Shaping a minibinder against the Hpt domain protein from Rosistilla

The target is an Hpt domain protein from Rosistilla.

Target sequence: MSELPKDDKPWIDRLGECTGNHHESMVAVAEGLVMELPDVSQRLRVAIAGGTPKEIERYGHTLKSCLKYVSSGDEVALAEEIERCGRESRVSDAVALYDQLQPTVQAWQDRVQQWLDRQ

Starting binder: DVEFDEEMSEPERRLFRRLLAHAAFKWADRGSDDDDIFIEIARELLKAALEFTKEVLEEIGDGEIDEEEMEEIMEEFDERAEEIVERIEEAR

A model of the two together, with the target as the first chain:
Amino acid sequence: MSELPKDDKPWIDRLGECTGNHHESMVAVAEGLVMELPDVSQRLRVAIAGGTPKEIERYGHTLKSCLKYVSSGDEVALAEEIERCGRESRVSDAVALYDQLQPTVQAWQDRVQQWLDRQ
Amino acid sequence: DVEFDEEMSEPERRLFRRLLAHAAFKWADRGSDDDDIFIEIARELLKAALEFTKEVLEEIGDGEIDEEEMEEIMEEFDERAEEIVERIEEAR
């Protein structure tokens, strides 16, 4: 999970699908991702540490949405499960899922930034 | 697919990028439970951001947009974004 595929084509294709393959739009969304991912991940971490189920659900849902711009795979399912933990007040389950997911979130931040640097 | 003039002026490009990023991360969230709906919302928000960018620039001309003006522009855009999301959700 923590190592992303080396091939950029699948995630670029996904971003293109969300933006109609319009390059300026792809750049705009990618720039937003680099800014949003660390913020929502931090808010989710705080919510989990504070034991606030509604905030866990909220930021899990938001993290899921951010990740959908680059993926339809396992990290989206993990964010969805964290959202479900919040909805069902299973705070302790969210801890392990967050720890599993966060390295992948960081990897996406880095990968998208690397792509942006080449635009 | 959205039709694009192949060249955006620099003010048009800057405003468009700000509006699209705002919309993509505030409003597409509503469709994240269903992948087809998520994509439809994202693409409709793109179209709306392109059209709204042109409208704003027609109204204000060549002037710079400061951050307070940008916030007002984004709040006005939010009305359109909300209508788009609600219509797409209702059509299901």

All structures and effects on binding here are computed rather than measured, and they may be mistaken.

The first variant combines M8L, R17Y and F38V, and is predicted to diminish binding greatly. In the starting binder, Arg17 on helix 1 forms salt bridges with target Glu24 and Glu31, while Phe38 on helix 2 rests against target Cys18, Ser65, Lys68 and Tyr69. Binder Met8 only grazes the surface. Losing both a complementary charge and a broad ring is plausibly costly, but the variant cannot be placed reliably, so its new contacts are unknown. The starting design remains the incumbent, the best so far and the basis for further swaps.

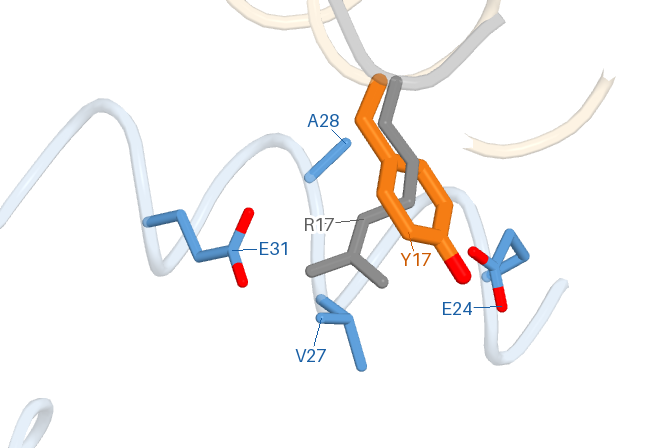
R17Y is laid onto the earlier pose, with the old side chain gray, the new one orange, and target Glu24, Val27, Ala28 and Glu31 blue. Dashes in these pictures mark polar contacts in a single prediction; a bond that most other predictions lack is treated as absent in the text.

The loop swaps D33A and D34G score below the incumbent. Binder Asp33 pairs with target Lys64, although it also lies near the like charge of target Glu83, and binder Asp34 hardly reaches the target. Neither replacement makes a lasting contact. Binder Asp29 takes over the pairing with Lys64, apparently without making up the loss.

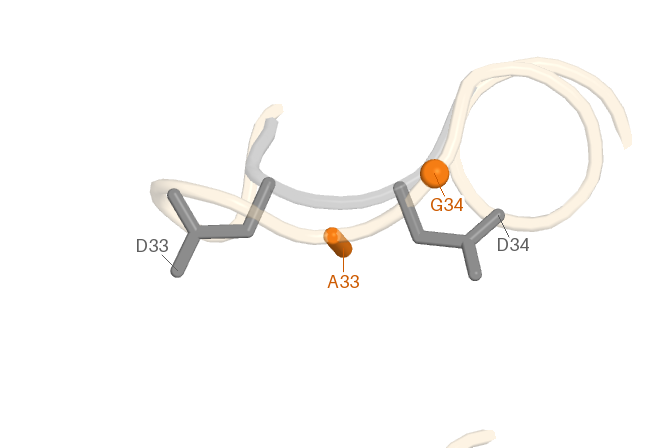
D33A and D34G appear with the old binder laid onto the new pose and no target residue near enough to draw.

Together, F25Y and L46S are predicted to be harmless but bring no gain, so neither is kept. Binder Phe25 lies among target Val29, Gly32, Leu33, Glu36, Cys66 and Tyr69. Tyrosine fills much the same site and adds hydrogen bonds to the target backbone. Serine gives up most of binder Leu46's packing against target Thr19 and Ser25. The effects may each be small, or they may cancel.

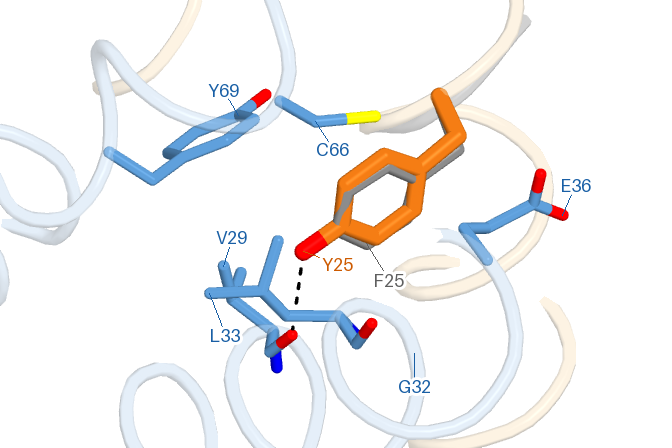
F25Y is shown among target Val29, Gly32, Leu33, Glu36, Cys66 and Tyr69.

With D33I and I39V, the design is far less likely to bind, by the model. Binder Ile33 makes a backbone hydrogen bond to target Lys68 but cannot form the salt bridge to target Lys64. On helix 2, the shorter Val39 still reaches target Glu17 but no longer target Arg14. This second setback on removing Asp33 suggests that its charge is useful, although neither variant isolates it.

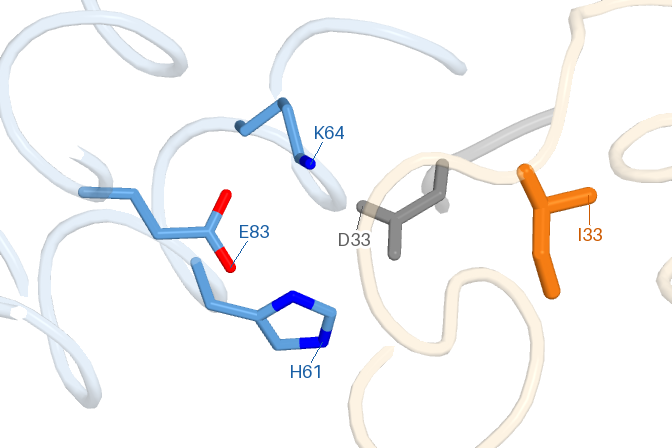
D33I is shown near target His61, Lys64 and Glu83.

The combination of F4L, E6A and R13A is computed to be strongly unfavorable. Binder Leu4 preserves the contact with target His22, and position 6 has no stable partner before or after. Suspicion therefore falls on binder Arg13, whose long side chain both lies against target Glu24 and pairs with its charge. Alanine does neither, and nearby binder Phe16 also loses touch with target His22 and Glu24.

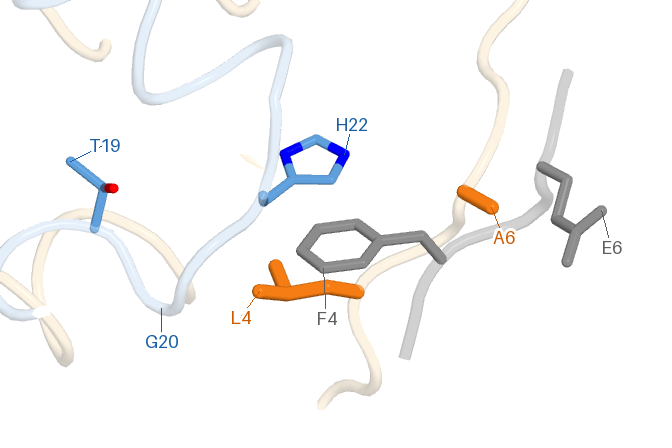
F4L and E6A are shown with target Thr19, Gly20 and His22.

Pairing F4K with R43V is predicted to be harmful. Binder Lys4 abandons the contact with target His22. On helix 2, Arg43 makes a hydrogen bond to the backbone of target Glu17, which the short, nonpolar side chain of valine cannot supply. Either loss could account for the decline.

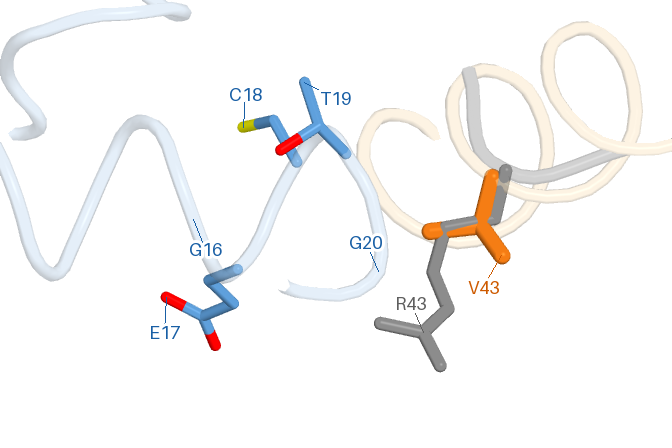
R43V is shown beside the target stretch from Gly16 to Gly20.

A variant carrying A42T and R43Q is predicted to boost binding. Where binder Ala42 touches target Cys18, threonine instead lies against target Tyr69 and hydrogen bonds to it, its methyl and hydroxyl groups suiting a partner that is both aromatic and polar. Binder Gln43 retains the bond to the backbone of target Glu17, so that contact needs no positive charge. The new bond to Tyr69 is a reasonable explanation, though the swaps are not tested apart. Both are carried forward in the new incumbent.

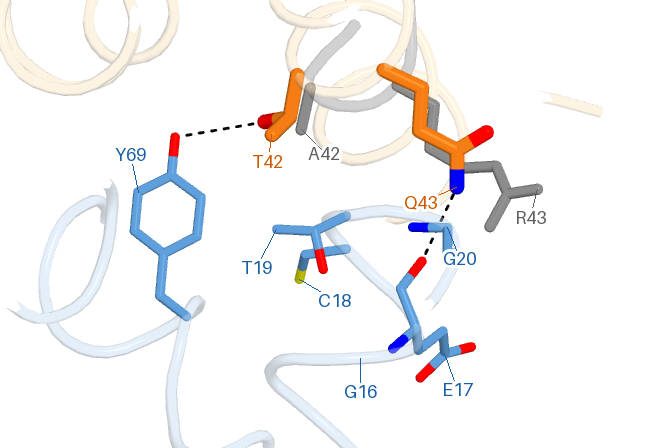
A42T and R43Q are shown with target Tyr69 and the stretch from Gly16 to Gly20.

Against this incumbent, A21L with F38Q scores far lower. Binder position 21 only brushes target Ala28 and Gly32 with either side chain. Binder Gln38 hydrogen bonds to the backbone of target Ser65 and still meets target Lys68, but loses the packing against target Tyr69. A polar bond seems a poor substitute for nonpolar coverage here.

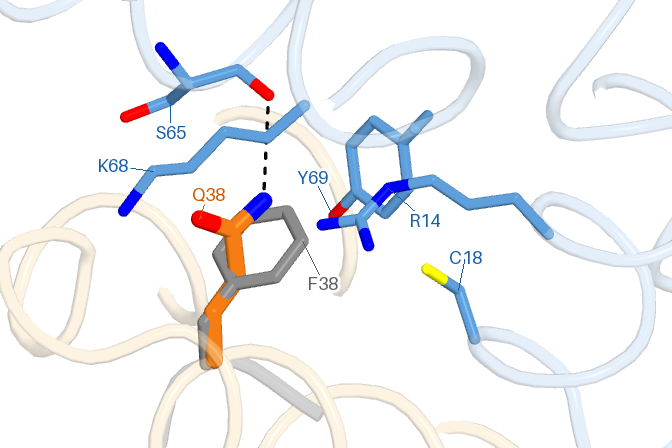
F38Q is shown among target Arg14, Cys18, Ser65, Lys68 and Tyr69.

On helix 1, R13L and F16Y make the design less likely to bind, by the model. Binder Leu13 still lies against target Glu24 but has no charge to pair with it. Binder Tyr16 trades packing across target His22, Glu24 and Ser25 for a hydrogen bond to Ser25. This patch appears to prefer the original mix of a positive charge and a plain aromatic ring.

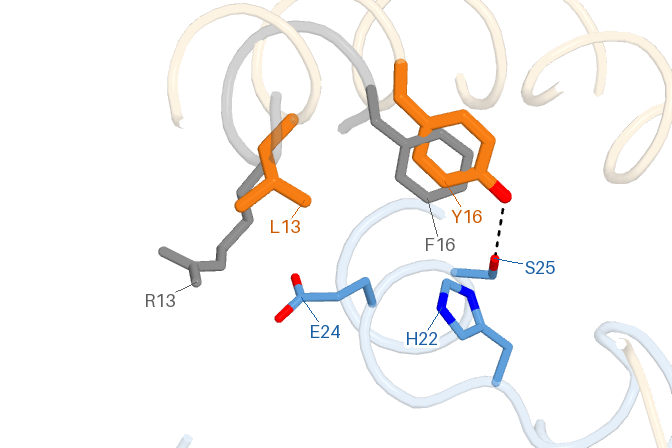
R13L and F16Y are shown with target His22, Glu24 and Ser25.

Introducing F38Y, I39N and L50H is predicted to be very harmful. Binder Tyr38 keeps the ring against target Lys68 and Tyr69 and adds a bond to the backbone of target Ser65. Binder Asn39 holds on to target Cys18 but loses target Glu17, and His50 gives up a faint contact with target His22. These modest changes do not explain so large a drop. One possibility is the cost of stripping water from the new polar groups.

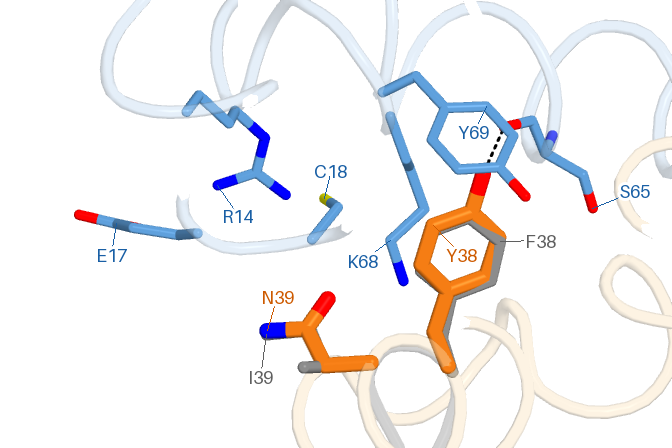
F38Y and I39N are shown with target Arg14, Glu17, Cys18, Ser65, Lys68 and Tyr69.

The swaps F4H and L20R are computed to be unfavorable. Binder Leu20 covers the small side chains of target Ser25 and Ala28. Arginine shifts toward target Val29 and bonds to the backbone of target Ala28, while binder Phe16 loses target His22 and Glu24. Binder His4 makes no lasting contact. The long, charged arginine may be unsettling its neighbors on helix 1.

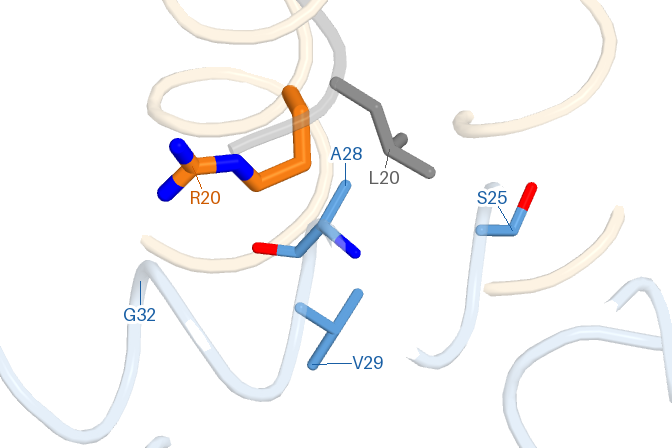
L20R is shown facing target Ser25, Ala28, Val29 and Gly32.

A variant with D29G and G31I scores level with the incumbent and is not adopted. Glycine removes binder Asp29's side-chain hydrogen bonds to target His61, Thr62 and Ser65, leaving its backbone bond to His61. New backbone bonds, from binder Ile31 to target His61 and from binder Ala28 to target Ser65, may compensate. Even a well-connected side chain can be replaceable.

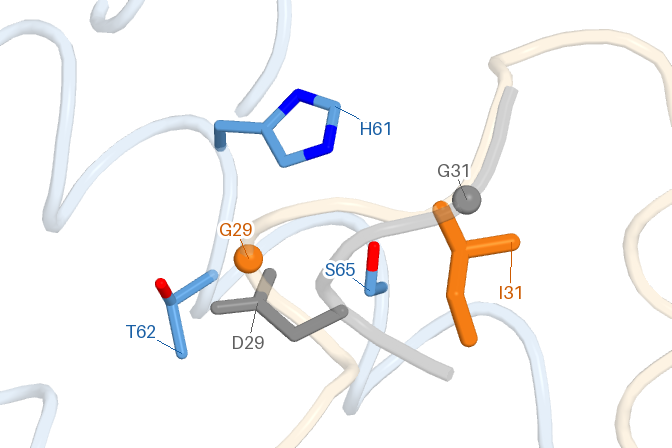
D29G and G31I are shown with target His61, Thr62 and Ser65.

Predicted binding is also essentially unchanged by F38L with I39M, and the incumbent stays. Binder Leu38 retains the packing against target Lys68 while losing target Ser65 and Tyr69, and Met39 covers target Glu17 and Cys18 as isoleucine does. A ring thus seems dispensable at position 38 when a sizable nonpolar side chain takes its place.

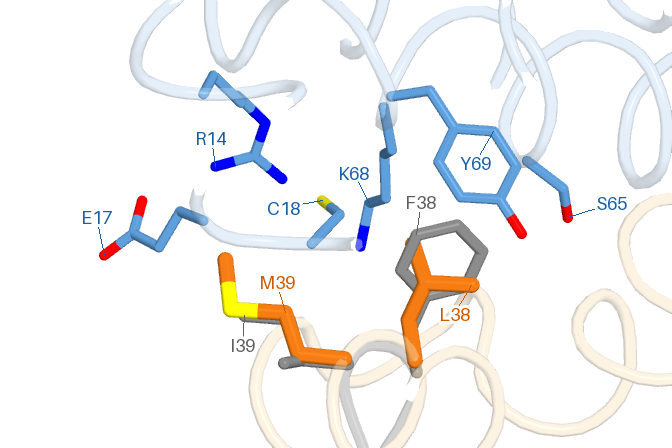
F38L and I39M are shown with target Arg14, Glu17, Cys18, Ser65, Lys68 and Tyr69.

Combining F25L with A28K is computed to be neutral, and neither swap is retained. Binder Leu25 reaches only target Gly32 and Glu36, a fraction of the site that phenylalanine fills. Binder Ala28 scarcely meets target Tyr69, whereas lysine stretches along target Ser65, Cys66 and Tyr69 and forms a salt bridge with target Glu36. A gain at position 28 may be offsetting a loss at position 25.

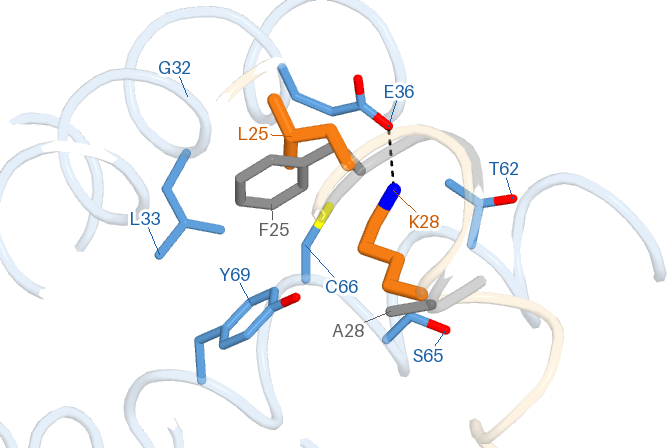
F25L and A28K are shown with target Gly32, Leu33, Glu36, Thr62, Ser65, Cys66 and Tyr69.

When F25L comes with G31H and T42F instead, it is predicted to diminish binding sharply. Binder Leu25 again covers less, touching target Glu36 and Thr62, and His31 finds no stable partner. Binder Phe42 lies against target Val29 and Tyr69 but lacks threonine's hydrogen bond. Both losses could matter, and here no larger residue at position 28 is present to compensate.

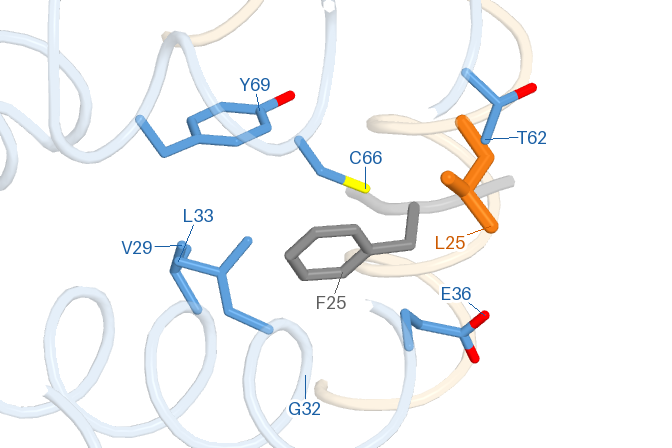
F25L is shown among target Val29, Gly32, Leu33, Glu36, Thr62, Cys66 and Tyr69.

The variant with F4Q, D35Q and Q43Y scores far below the incumbent. Binder Gln35 reduces a salt bridge with target Arg14 to a hydrogen bond. Binder Tyr43 leans on target Gly20 and forfeits the bond to the backbone of target Glu17, while Gln4 only skims target His22. Weaker polar anchoring of helix 2 is a likely cause.

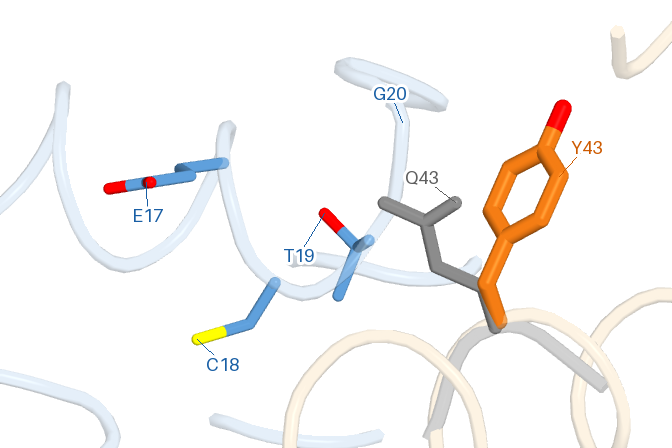
Q43Y is shown beside target Glu17, Cys18, Thr19 and Gly20.

With F4L, A28I and F38L, the design is more likely to bind, by the model. Binder Ile28 settles against target Ser65 and Tyr69, a surface that alanine hardly reaches, and Leu38 maintains contact with target Lys68 and Tyr69. The gain comes even though binder Leu4 lets go of target His22 and binder Ala24 loses its backbone bond to target Tyr69. Added packing at position 28 is the most plausible source, but no variant tests it alone. All three swaps are kept.

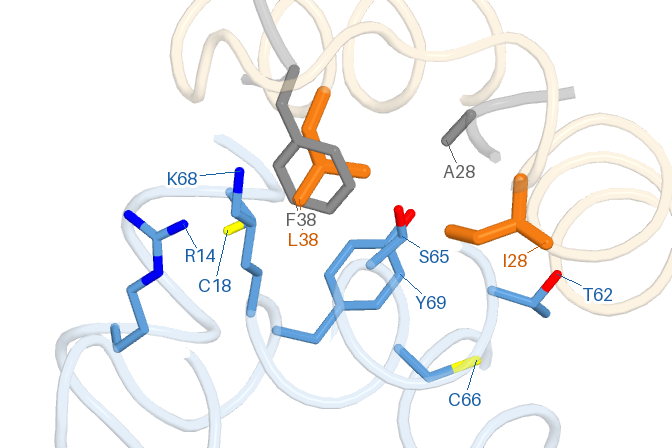
A28I and F38L are shown with target Arg14, Cys18, Thr62, Ser65, Cys66, Lys68 and Tyr69.

This variant is the best design overall. It differs from the start by F4L, A28I, F38L, A42T and R43Q, scores above it, and has a confidently predicted interface.

Final binder: DVELDEEMSEPERRLFRRLLAHAAFKWIDRGSDDDDILIEITQELLKAALEFTKEVLEEIGDGEIDEEEMEEIMEEFDERAEEIVERIEEAR

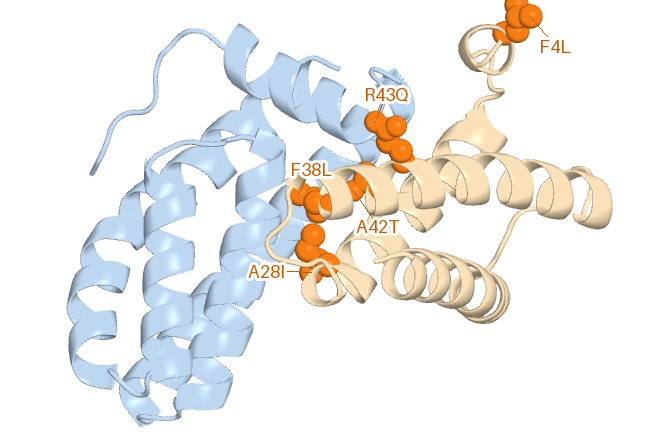
The final complex is shown with the target pale blue, the binder pale orange, and side chains that differ from the start as orange spheres.

For this target, the predictions favor a binder that surrounds target Tyr69 and its neighbors with mostly nonpolar side chains. That means an aromatic ring at binder position 25, a residue larger than alanine at 28, leucine or phenylalanine at 38, and a threonine at 42 that can also hydrogen bond. Binder Phe16, Leu20 and an isoleucine or methionine at 39 extend the packing. Around it, the favored designs place binder Arg13 and Arg17 by target Glu24, binder Asp33 by target Lys64, and binder Asp35 by target Arg14, with a hydrogen bond donor at 43 for the backbone of target Glu17.

The predictions disfavor variants that remove those charges or that donor, put polar side chains at binder positions 16, 20, 38 or 39, shrink 38 or 39 to valine, or place a bulky ring at 42. Positions 29 and 46 appear more tolerant. Because every swap arrives with others, each of these preferences is an inference from combinations.